# Substitutions in a nanobody directed at a TusA family sulfurtransferase

A tyrosine on the N-terminal strand of the target, flanked by a lysine and a serine, marks a site that combines exposed backbone with the face of a nearby helix. The target is a sulfurtransferase of the TusA family from Mannheimia, and the binder is a nanobody (VHH) of 126 residues.

Target sequence: MKYSLDLTGYSCPLPLLMAKKAMTDLKKGDYLTILLNKQSSLADFELLAQEQSWIVEIIEQAVENRVNFTK

Starting binder sequence: QVQLVESGGGLVQAGGSLRLSCAASGRTLSNYNMGWYRQAPGKQRELVAAITSYGLPIYGDFVKGRFTISRGNAKNTVYLQMNSLSVEDTAVYYCAATRQWSGMAIPVMAEDMRYWGQGTQVTVSS

In silico complex, binder last:
């Protein structure tokens, strides 16, 4: 199933913690798109995916960034 | 069973505003995501906005900050405030609901919705 979560309104450390909790609720093969403001660290999300063995895709955009996780 | 009834559609001039409402009856939807999809002629249904029972929203990319979704205190009503409307916003707008599988993440695909309203027409004239 494909999900979305808008975290552009939150500041460190909440986006990382909320993204981890959201992914924990999901099943193997589920896909989550996370919207982040420009202040959120993309490297932290890459590290989280590596630690959890999730597939990660980073999409940088002018106003916001997107992180796509696959469980 | 659950019935979703939309209201507030109609004709509006470009640059204008409309407020859509959707009321659920039959059961309380406190553990359901609720939202709005739209379908223009010849196009697929696309996500406009959706919101969890906890008030966490998502929006389709075309919204660009013009629309705001909100949910009533009893969680059985959802509203869509639509500002700065343009001709491209002309479509049938559908209320939809599906079970909340995550406390925060919202399913975005129309095929994952369990309940649908009958739709309300929004027409934006230039």
């Amino acid at each position: 199933m494909k999900y979305s979560l808008d975290l552009t309104g939150y500041s460190c450390p909440l986006p990382l913690l909320m993204a981890k909790k959201a992914m924990t609720d999901l099943k193997k093969g589920d896909y989550l798109t996370i919207l982040l403001n420009k202040q959120s660290s993309l490297a932290d999300f890459e590290l989280l995916a590596q630690e959890q063995s999730w597939i990660v895709e980073i999409i940088e955009q002018a106003v916001e960034n997107r992180v796509n996780f696959t469980k | 069973q659950v019935q979703l009834v939309e209201s507030g559609g109609g004709l509006v001039q470009a640059g204008g505003s409309l407020r859509l409402s959707c009321a659920a009856s039959g059961r309380t939807l406190s553990n359901y995501n609720m939202g709005w999809y739209r379908q223009a002629p010849g196009k697929q249904r696309e996500l406009v906005a959706a919101i969890t029972s906890y008030g966490l929203p998502i929006y389709g990319d075309f919204v660009k900050g013009r629309f705001t979704i909100s949910r009533g205190n009893a969680k059985n009503t959802v509203y869509l405030q639509m500002n700065s409307l343009s001709v491209e916003d002309t479509a049938v707008y559908y209320c939809a609901a599906t079970r909340q599988w995550s406390g925060m993440a919202i399913p975005v695909m129309a095929e994952d919705m369990r309940y649908w309203g009958q739709g309300t027409q929004v027409t934006v004239s230039s």

Residues are numbered sequentially along each chain, without an antibody numbering scheme. All structures and binding effects are computational predictions, and none comes from experiment.

In the starting model, the binder's CDR3 loop runs along the target's first strand and reaches the helix carrying target Met18, Lys21, Ala22 and Asp25. CDR2 and the framework add contacts of their own. Each variant is built on, and compared with, the best design so far, called the template.

## W101Q

Binder Trp101, in CDR3, rests against target Met1 and Tyr3. Against the template, W101Q is predicted to leave the nanobody a far poorer binder. The variant cannot be placed reliably on the target, so the contacts of Gln101 are unknown. Losing the broad indole surface may unsettle the loop in this particular sequence, and the starting design remains the template.

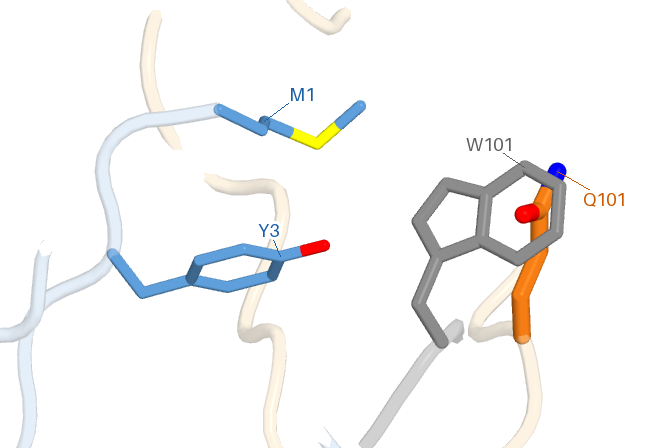
W101Q overlaid on the template's pose, with the old side chain gray, the new one orange, and target Met1 and Tyr3 blue. The close-ups each come from a single predicted structure, whose polar contacts are dashed; the text goes by what most predictions agree on, which may be fewer bonds.

## M109D

Binder Met109, further along CDR3, lies against target Lys2. In the model, M109D renders the binder stickier toward the target. Asp109 still touches Lys2, although no salt bridge is seen. A carboxylate plausibly suits the surroundings of a positive lysine better than a neutral thioether does. This variant becomes the template.

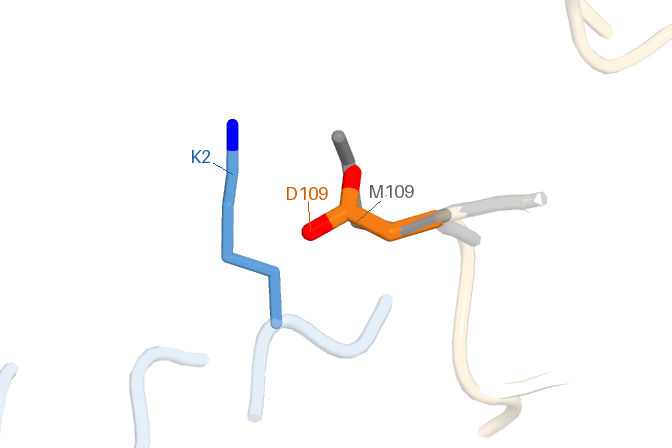
M109D beside target Lys2.

## S102L

Binder Ser102, in CDR3, touches target Asp25 and forms a hydrogen bond with it. With S102L on the binder, predicted binding falls far below that of the template. No dependable binding mode emerges. Leucine has no hydroxyl to donate a hydrogen bond and would put hydrocarbon next to a carboxylate, either of which could explain the loss. Ser102 stays.

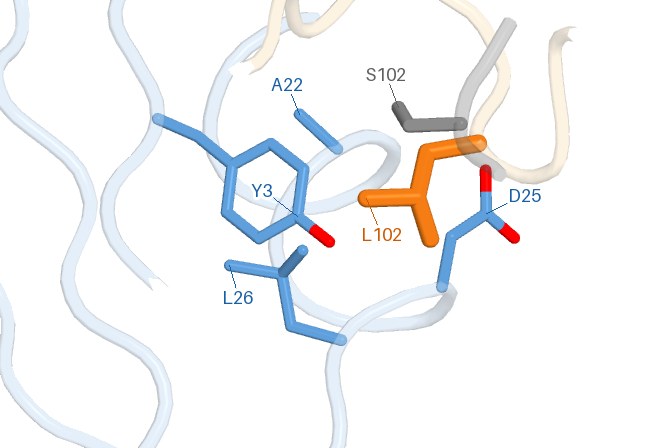
S102L with target Tyr3, Ala22, Asp25 and Leu26.

## P107E

Binder Pro107 lies against target Met1 and Tyr3, between two CDR3 residues that pair with the target's backbone. The binder carrying P107E is predicted to underperform the template by a wide margin. Its position on the target is uncertain. Glutamate exchanges a compact ring that restrains the main chain for a flexible, charged side chain, which may disturb both packing and pairing. Proline is retained.

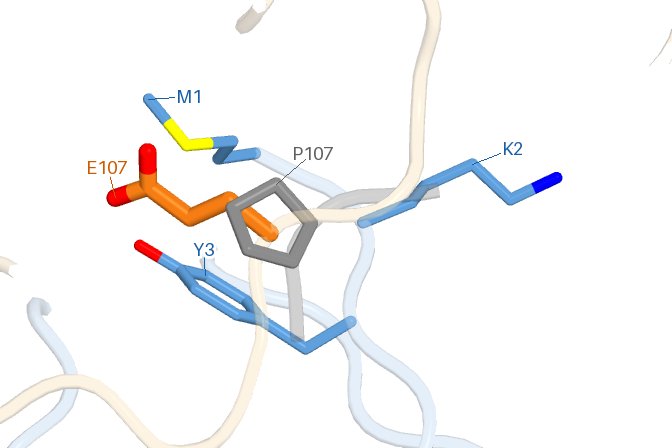
P107E overlaid on the template's pose, near target Met1, Lys2 and Tyr3.

## P107L

Leucine offers a nonpolar replacement for the same proline, next to target Met1 and Tyr3. The prediction classes P107L as strongly affinity-reducing. Leu107 still touches both residues, but binder Asp112 loses its contact with target Met1. Hydrophobic contact alone thus seems insufficient, and the shape or rigidity of proline probably matters. The template is unchanged.

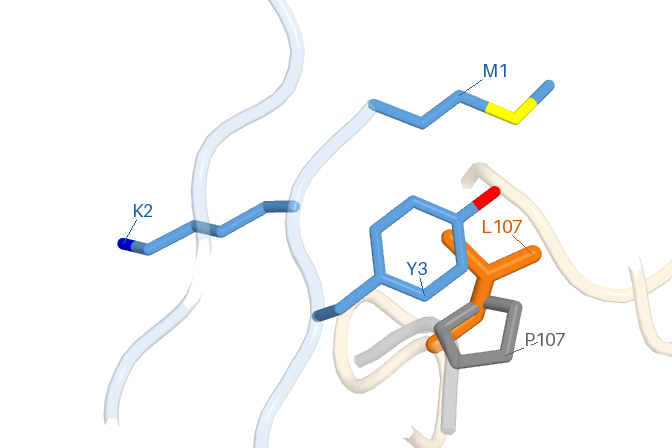
P107L with target Met1, Lys2 and Tyr3.

## I58H

Binder Ile58, in CDR2, sits against target Ser4 and Leu5. In silico, I58H should lower affinity for the target sharply. His58 touches Ser4 and gains a hydrogen bond to it but no longer reaches Leu5, while binder Met104 loses contact with target Ala22. The new polar bond apparently does not repay the lost nonpolar packing, and Ile58 stays.

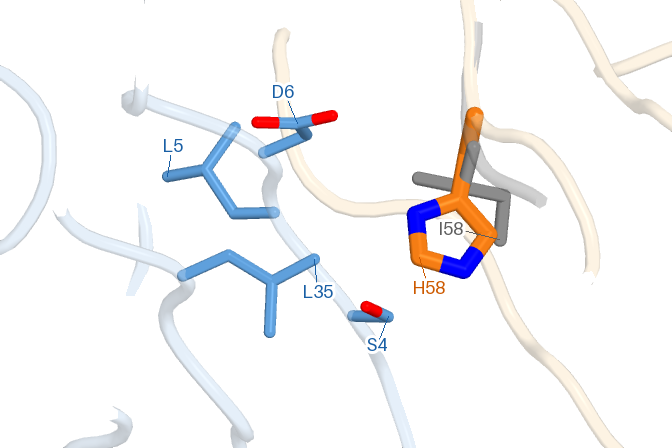
I58H with target Ser4, Leu5, Asp6 and Leu35.

## D109Y

The template's Asp109, which touches target Lys2, is next replaced by an aromatic residue. D109Y is predicted to make a much poorer binder than the template. The model settles on no clear arrangement of the complex. The result fits a preference for negative charge near Lys2, though the bulk of tyrosine could also be responsible. Asp109 is kept.

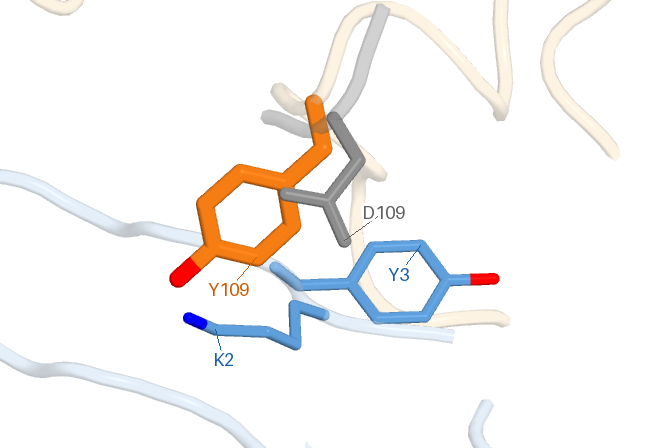
D109Y overlaid on the template's pose, near target Lys2 and Tyr3.

## S102R

Arginine offers a positive charge where binder Ser102 hydrogen-bonds to target Asp25. As modelled, S102R renders the binder far less sticky toward the target. A salt bridge is conceivable on paper, but there is no trustworthy structure to support one. Since leucine and arginine both fare badly despite their different chemistry, the position probably needs a small side chain. Serine remains.

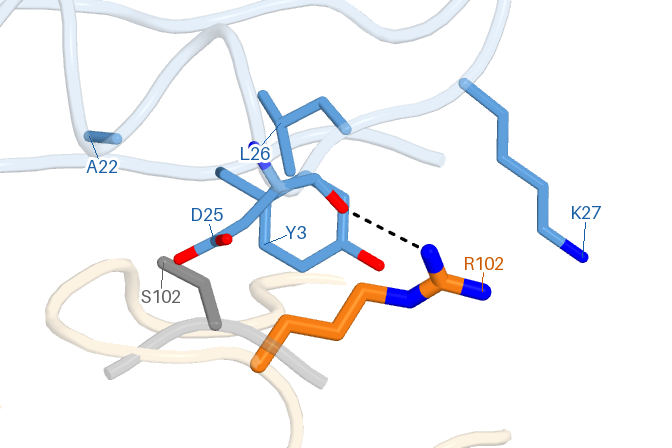
S102R with target Tyr3, Ala22, Asp25, Leu26 and Lys27.

## W101Q in the Asp109 template

In the current template, binder Trp101 touches only target Met1. With W101Q on this binder, predicted binding goes up. Gln101 lies against target Tyr3 and forms a hydrogen bond to the backbone of target Asp25, which may account for the gain.

The same substitution is strongly unfavorable in the starting design, and the two backgrounds differ only at position 109. The effect of one residue can therefore depend on another in the same loop, although the contacts do not reveal how. The template now carries both Gln101 and Asp109.

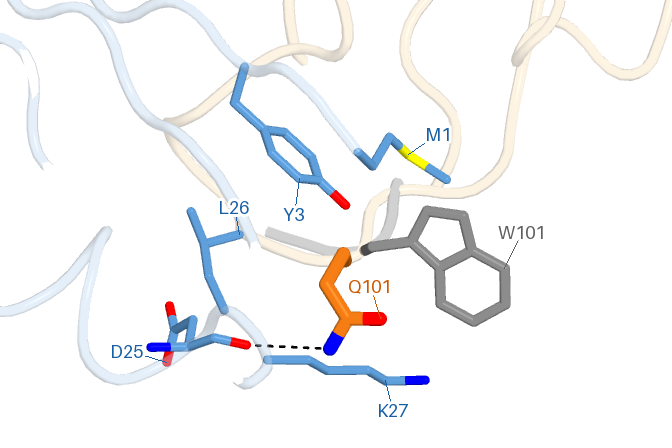
W101Q with target Met1, Tyr3, Asp25, Leu26 and Lys27.

## P107L in the Gln101 template

Binder Pro107 still rests on target Met1 and Tyr3. Carrying P107L, this binder is expected to fall far short of the template in binding the target. This time the complex has no well-defined geometry. Leucine fares badly with either tryptophan or glutamine at position 101, which strengthens the inference that proline shapes the loop. It is retained.

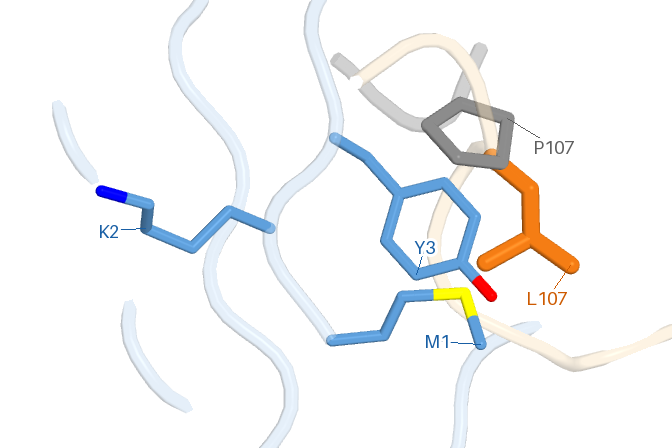
P107L overlaid on the template's pose, near target Met1, Lys2 and Tyr3.

## D112T

Binder Asp112, late in CDR3, touches target Met1. D112T is computed to be strongly affinity-reducing. No reliable contacts can be assigned to Thr112. The substitution removes a negative charge near the target's N terminus and adds a branch close to the binder's backbone, and either change could be costly. Asp112 stays.

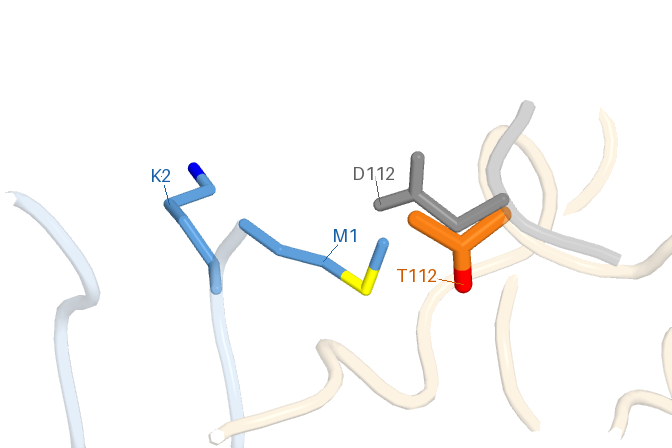
D112T overlaid on the template's pose, near target Met1 and Lys2.

## A105T

Binder Ala105, in the middle of CDR3, nestles against target Tyr3. By calculation, A105T should lower affinity greatly. The variant finds no convincing placement on the target. Threonine adds only a methyl and a hydroxyl group, so the size of the loss suggests a tight space or one that accepts polar groups poorly. Alanine is kept.

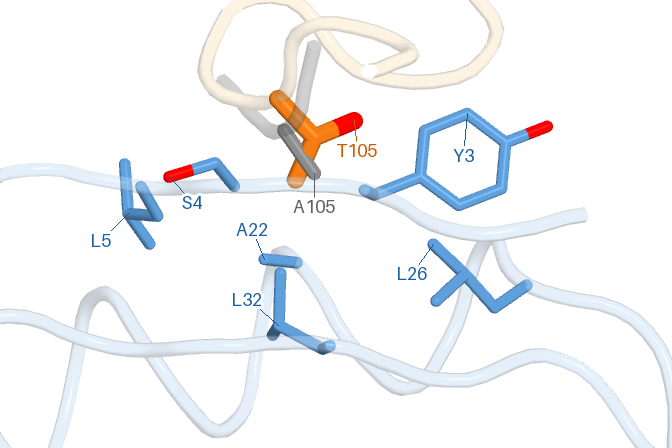
A105T with target Tyr3, Ser4, Leu5, Ala22, Leu26 and Leu32.

## I58Y

Tyrosine puts a large ring where binder Ile58 meets target Ser4 and Leu5. Against the template, I58Y is predicted to leave a far poorer binder. Tyr58 keeps Ser4 and reaches target Asp6 and Leu35, but gives up Leu5. Elsewhere, binder Ser102 regains a hydrogen bond to target Asp25 that the current template lacks. As with histidine, the added contacts seem unable to replace the fit against Leu5, and the template stands.

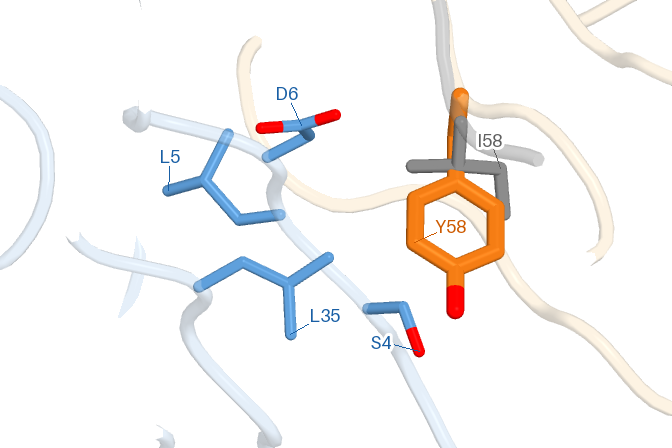
I58Y with target Ser4, Leu5, Asp6 and Leu35.

## V108W

Binder Val108, in CDR3, forms a main-chain hydrogen bond with target Lys2 and packs against both Lys2 and Ser4. In the model, V108W renders the binder much less sticky toward the target. How the variant would sit is unresolved. Valine favors an extended backbone, and a bulky indole may prevent the close approach that strand pairing requires. Val108 remains.

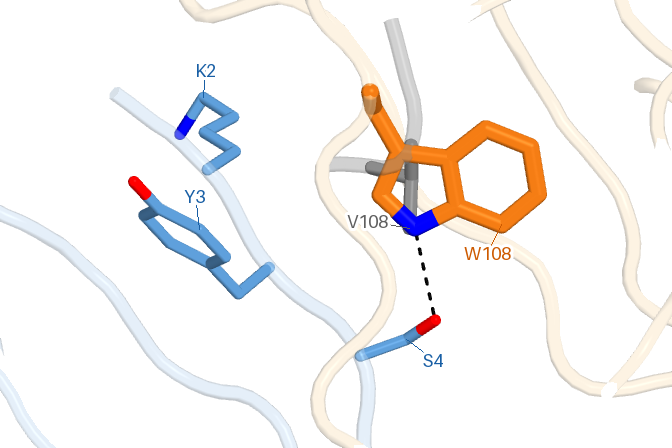
V108W with target Lys2, Tyr3 and Ser4.

## I58T

Threonine keeps the beta branching of binder Ile58 but presents a shorter, more polar side chain to target Ser4 and Leu5. With I58T, predicted binding is down relative to the template. Thr58 hydrogen-bonds to Ser4, but neither it nor binder Met104 now touches target Leu5. The penalty is milder than for histidine or tyrosine, perhaps because the shape is closer to that of isoleucine. All three replacements lose Leu5, and Ile58 is retained.

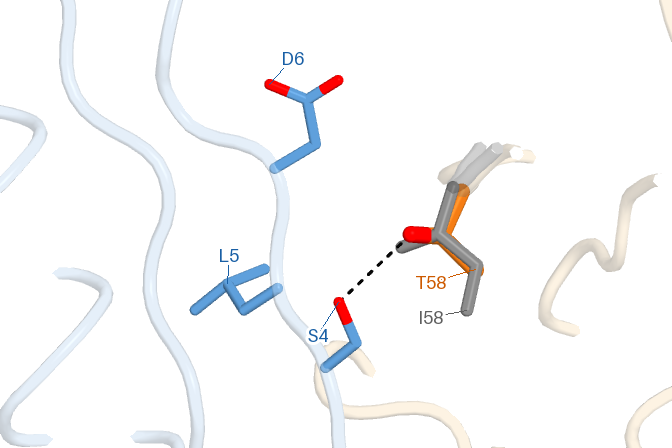
I58T with target Ser4, Leu5 and Asp6.

## M104Y

Binder Met104, in CDR3, spans target Leu5 on the strand and Met18, Lys21 and Ala22 on the helix. The binder carrying M104Y is predicted to underperform the template. Tyr104 keeps Leu5, Met18 and Lys21 but loses Ala22. A flexible methionine probably follows the surface between strand and helix better than a flat ring can. Met104 stays.

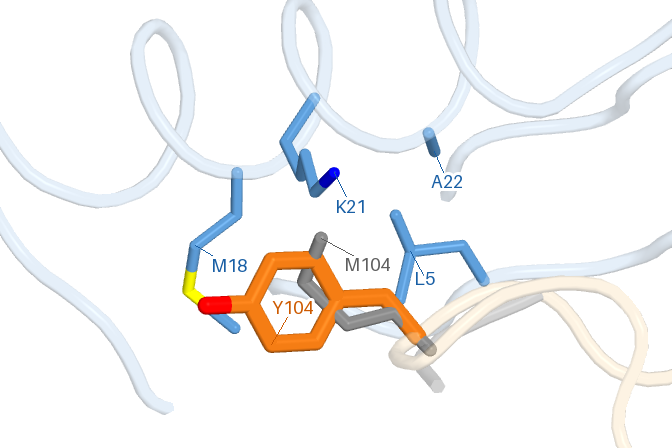
M104Y with target Leu5, Met18, Lys21 and Ala22.

## A105F

Phenylalanine adds a phenyl ring where binder Ala105 touches target Tyr3. The prediction marks A105F as strongly affinity-reducing. No credible bound structure is obtained. Because a nonpolar ring and a polar threonine both fare badly, crowding is the simplest shared explanation. The template keeps alanine.

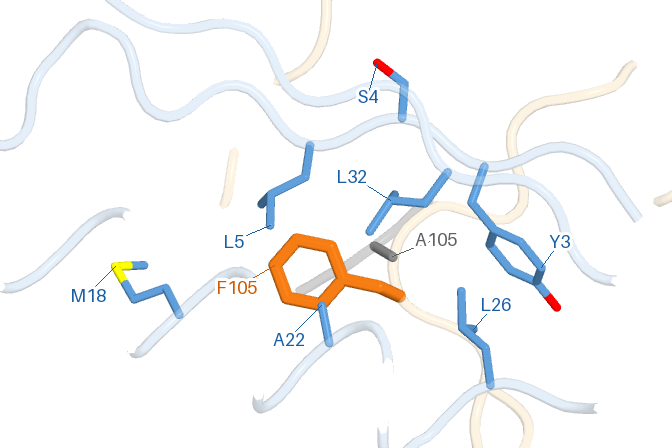
A105F overlaid on the template's pose, among target residues including Tyr3, Leu5, Met18, Ala22, Leu26 and Leu32.

## R114D

Binder Arg114, near the end of CDR3, has no persistent contact with the target. In silico, R114D should raise affinity. Asp114 makes no lasting contact either, and binder Ser102 stops packing against target Asp25, so the contacts do not explain the gain. Reversing the charge might act through longer-range electrostatics or through the conformation of the loop. Asp114 joins the template.

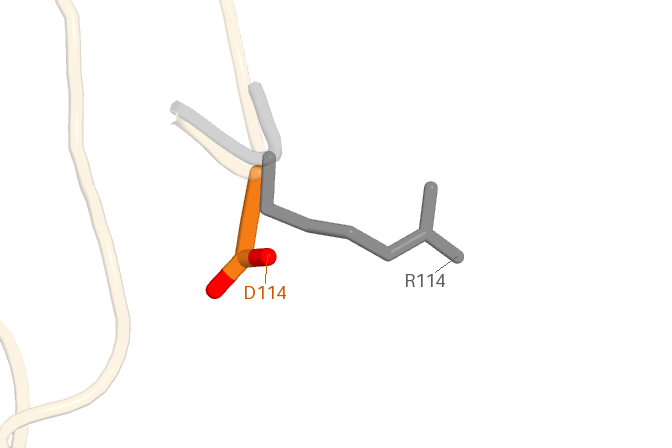
R114D, with no target residue close enough to be drawn.

## M104Y in the Asp114 template

Binder Met104 again touches target Leu5, Met18, Lys21 and Ala22. Against this template, M104Y is predicted to leave the nanobody a poorer binder. Tyr104 once more keeps all of these except Ala22, and a new contact between binder Leu56 and target Met18 apparently does not compensate. The agreement between backgrounds suggests a local problem of fit, and methionine is retained.

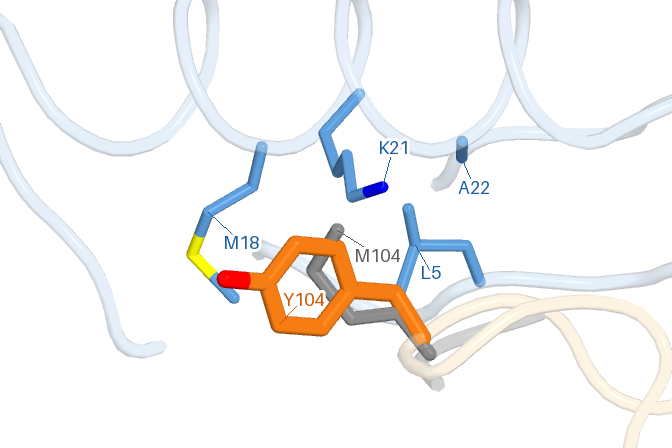
M104Y in the Asp114 background, with target Leu5, Met18, Lys21 and Ala22.

## The design carrying W101Q, M109D and R114D

The best design of the series combines these three CDR3 substitutions and is predicted to bind far better than the starting design.

Final binder sequence: QVQLVESGGGLVQAGGSLRLSCAASGRTLSNYNMGWYRQAPGKQRELVAAITSYGLPIYGDFVKGRFTISRGNAKNTVYLQMNSLSVEDTAVYYCAATRQQSGMAIPVDAEDMDYWGQGTQVTVSS

Its interface is modelled with confidence. None of the three substituted residues keeps a steady target contact in this final model, so their benefit may be partly indirect.

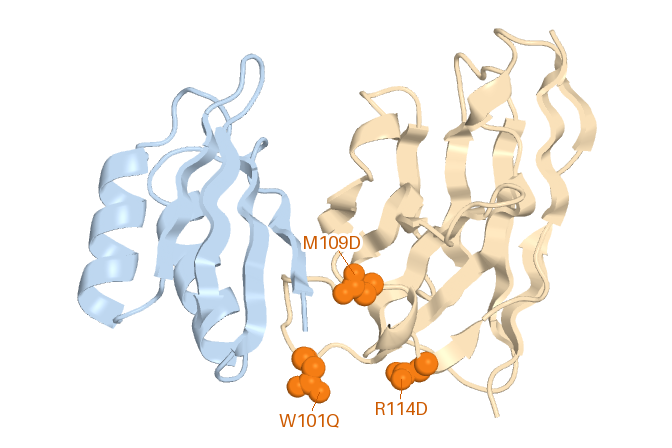
The whole final complex, with the target pale blue, the binder pale orange, and the side chains changed by W101Q, M109D and R114D as orange spheres.

## What this target wants from a binder

The predictions favor a CDR3 that pairs with the target's first strand, through backbone hydrogen bonds from binder Ile106 to target Ser4 and from binder Val108 to target Lys2. Around this pairing they favor compact binder residues: alanine at 105 against target Tyr3, proline at 107 against Met1 and Tyr3, valine at 108, and aspartate at 112 beside Met1.

Nonpolar packing centers on target Leu5. It is best served by a branched aliphatic isoleucine at binder position 58 and a flexible methionine at 104, which also reaches the helix. Binder Leu56 against target Tyr10, and a salt bridge from framework Asp61 to target Arg66, complete the interface, though neither position is varied here.

At the margins, the predictions favor a small serine at 102, aspartate at 109 and 114, and glutamine at 101 once Asp109 is present. They disfavor added bulk at 102, 105 and 108, tyrosine at 104 or 109, and the loss of Pro107 or Asp112. They also disfavor giving up the packing against target Leu5 in exchange for a hydrogen bond or a longer reach.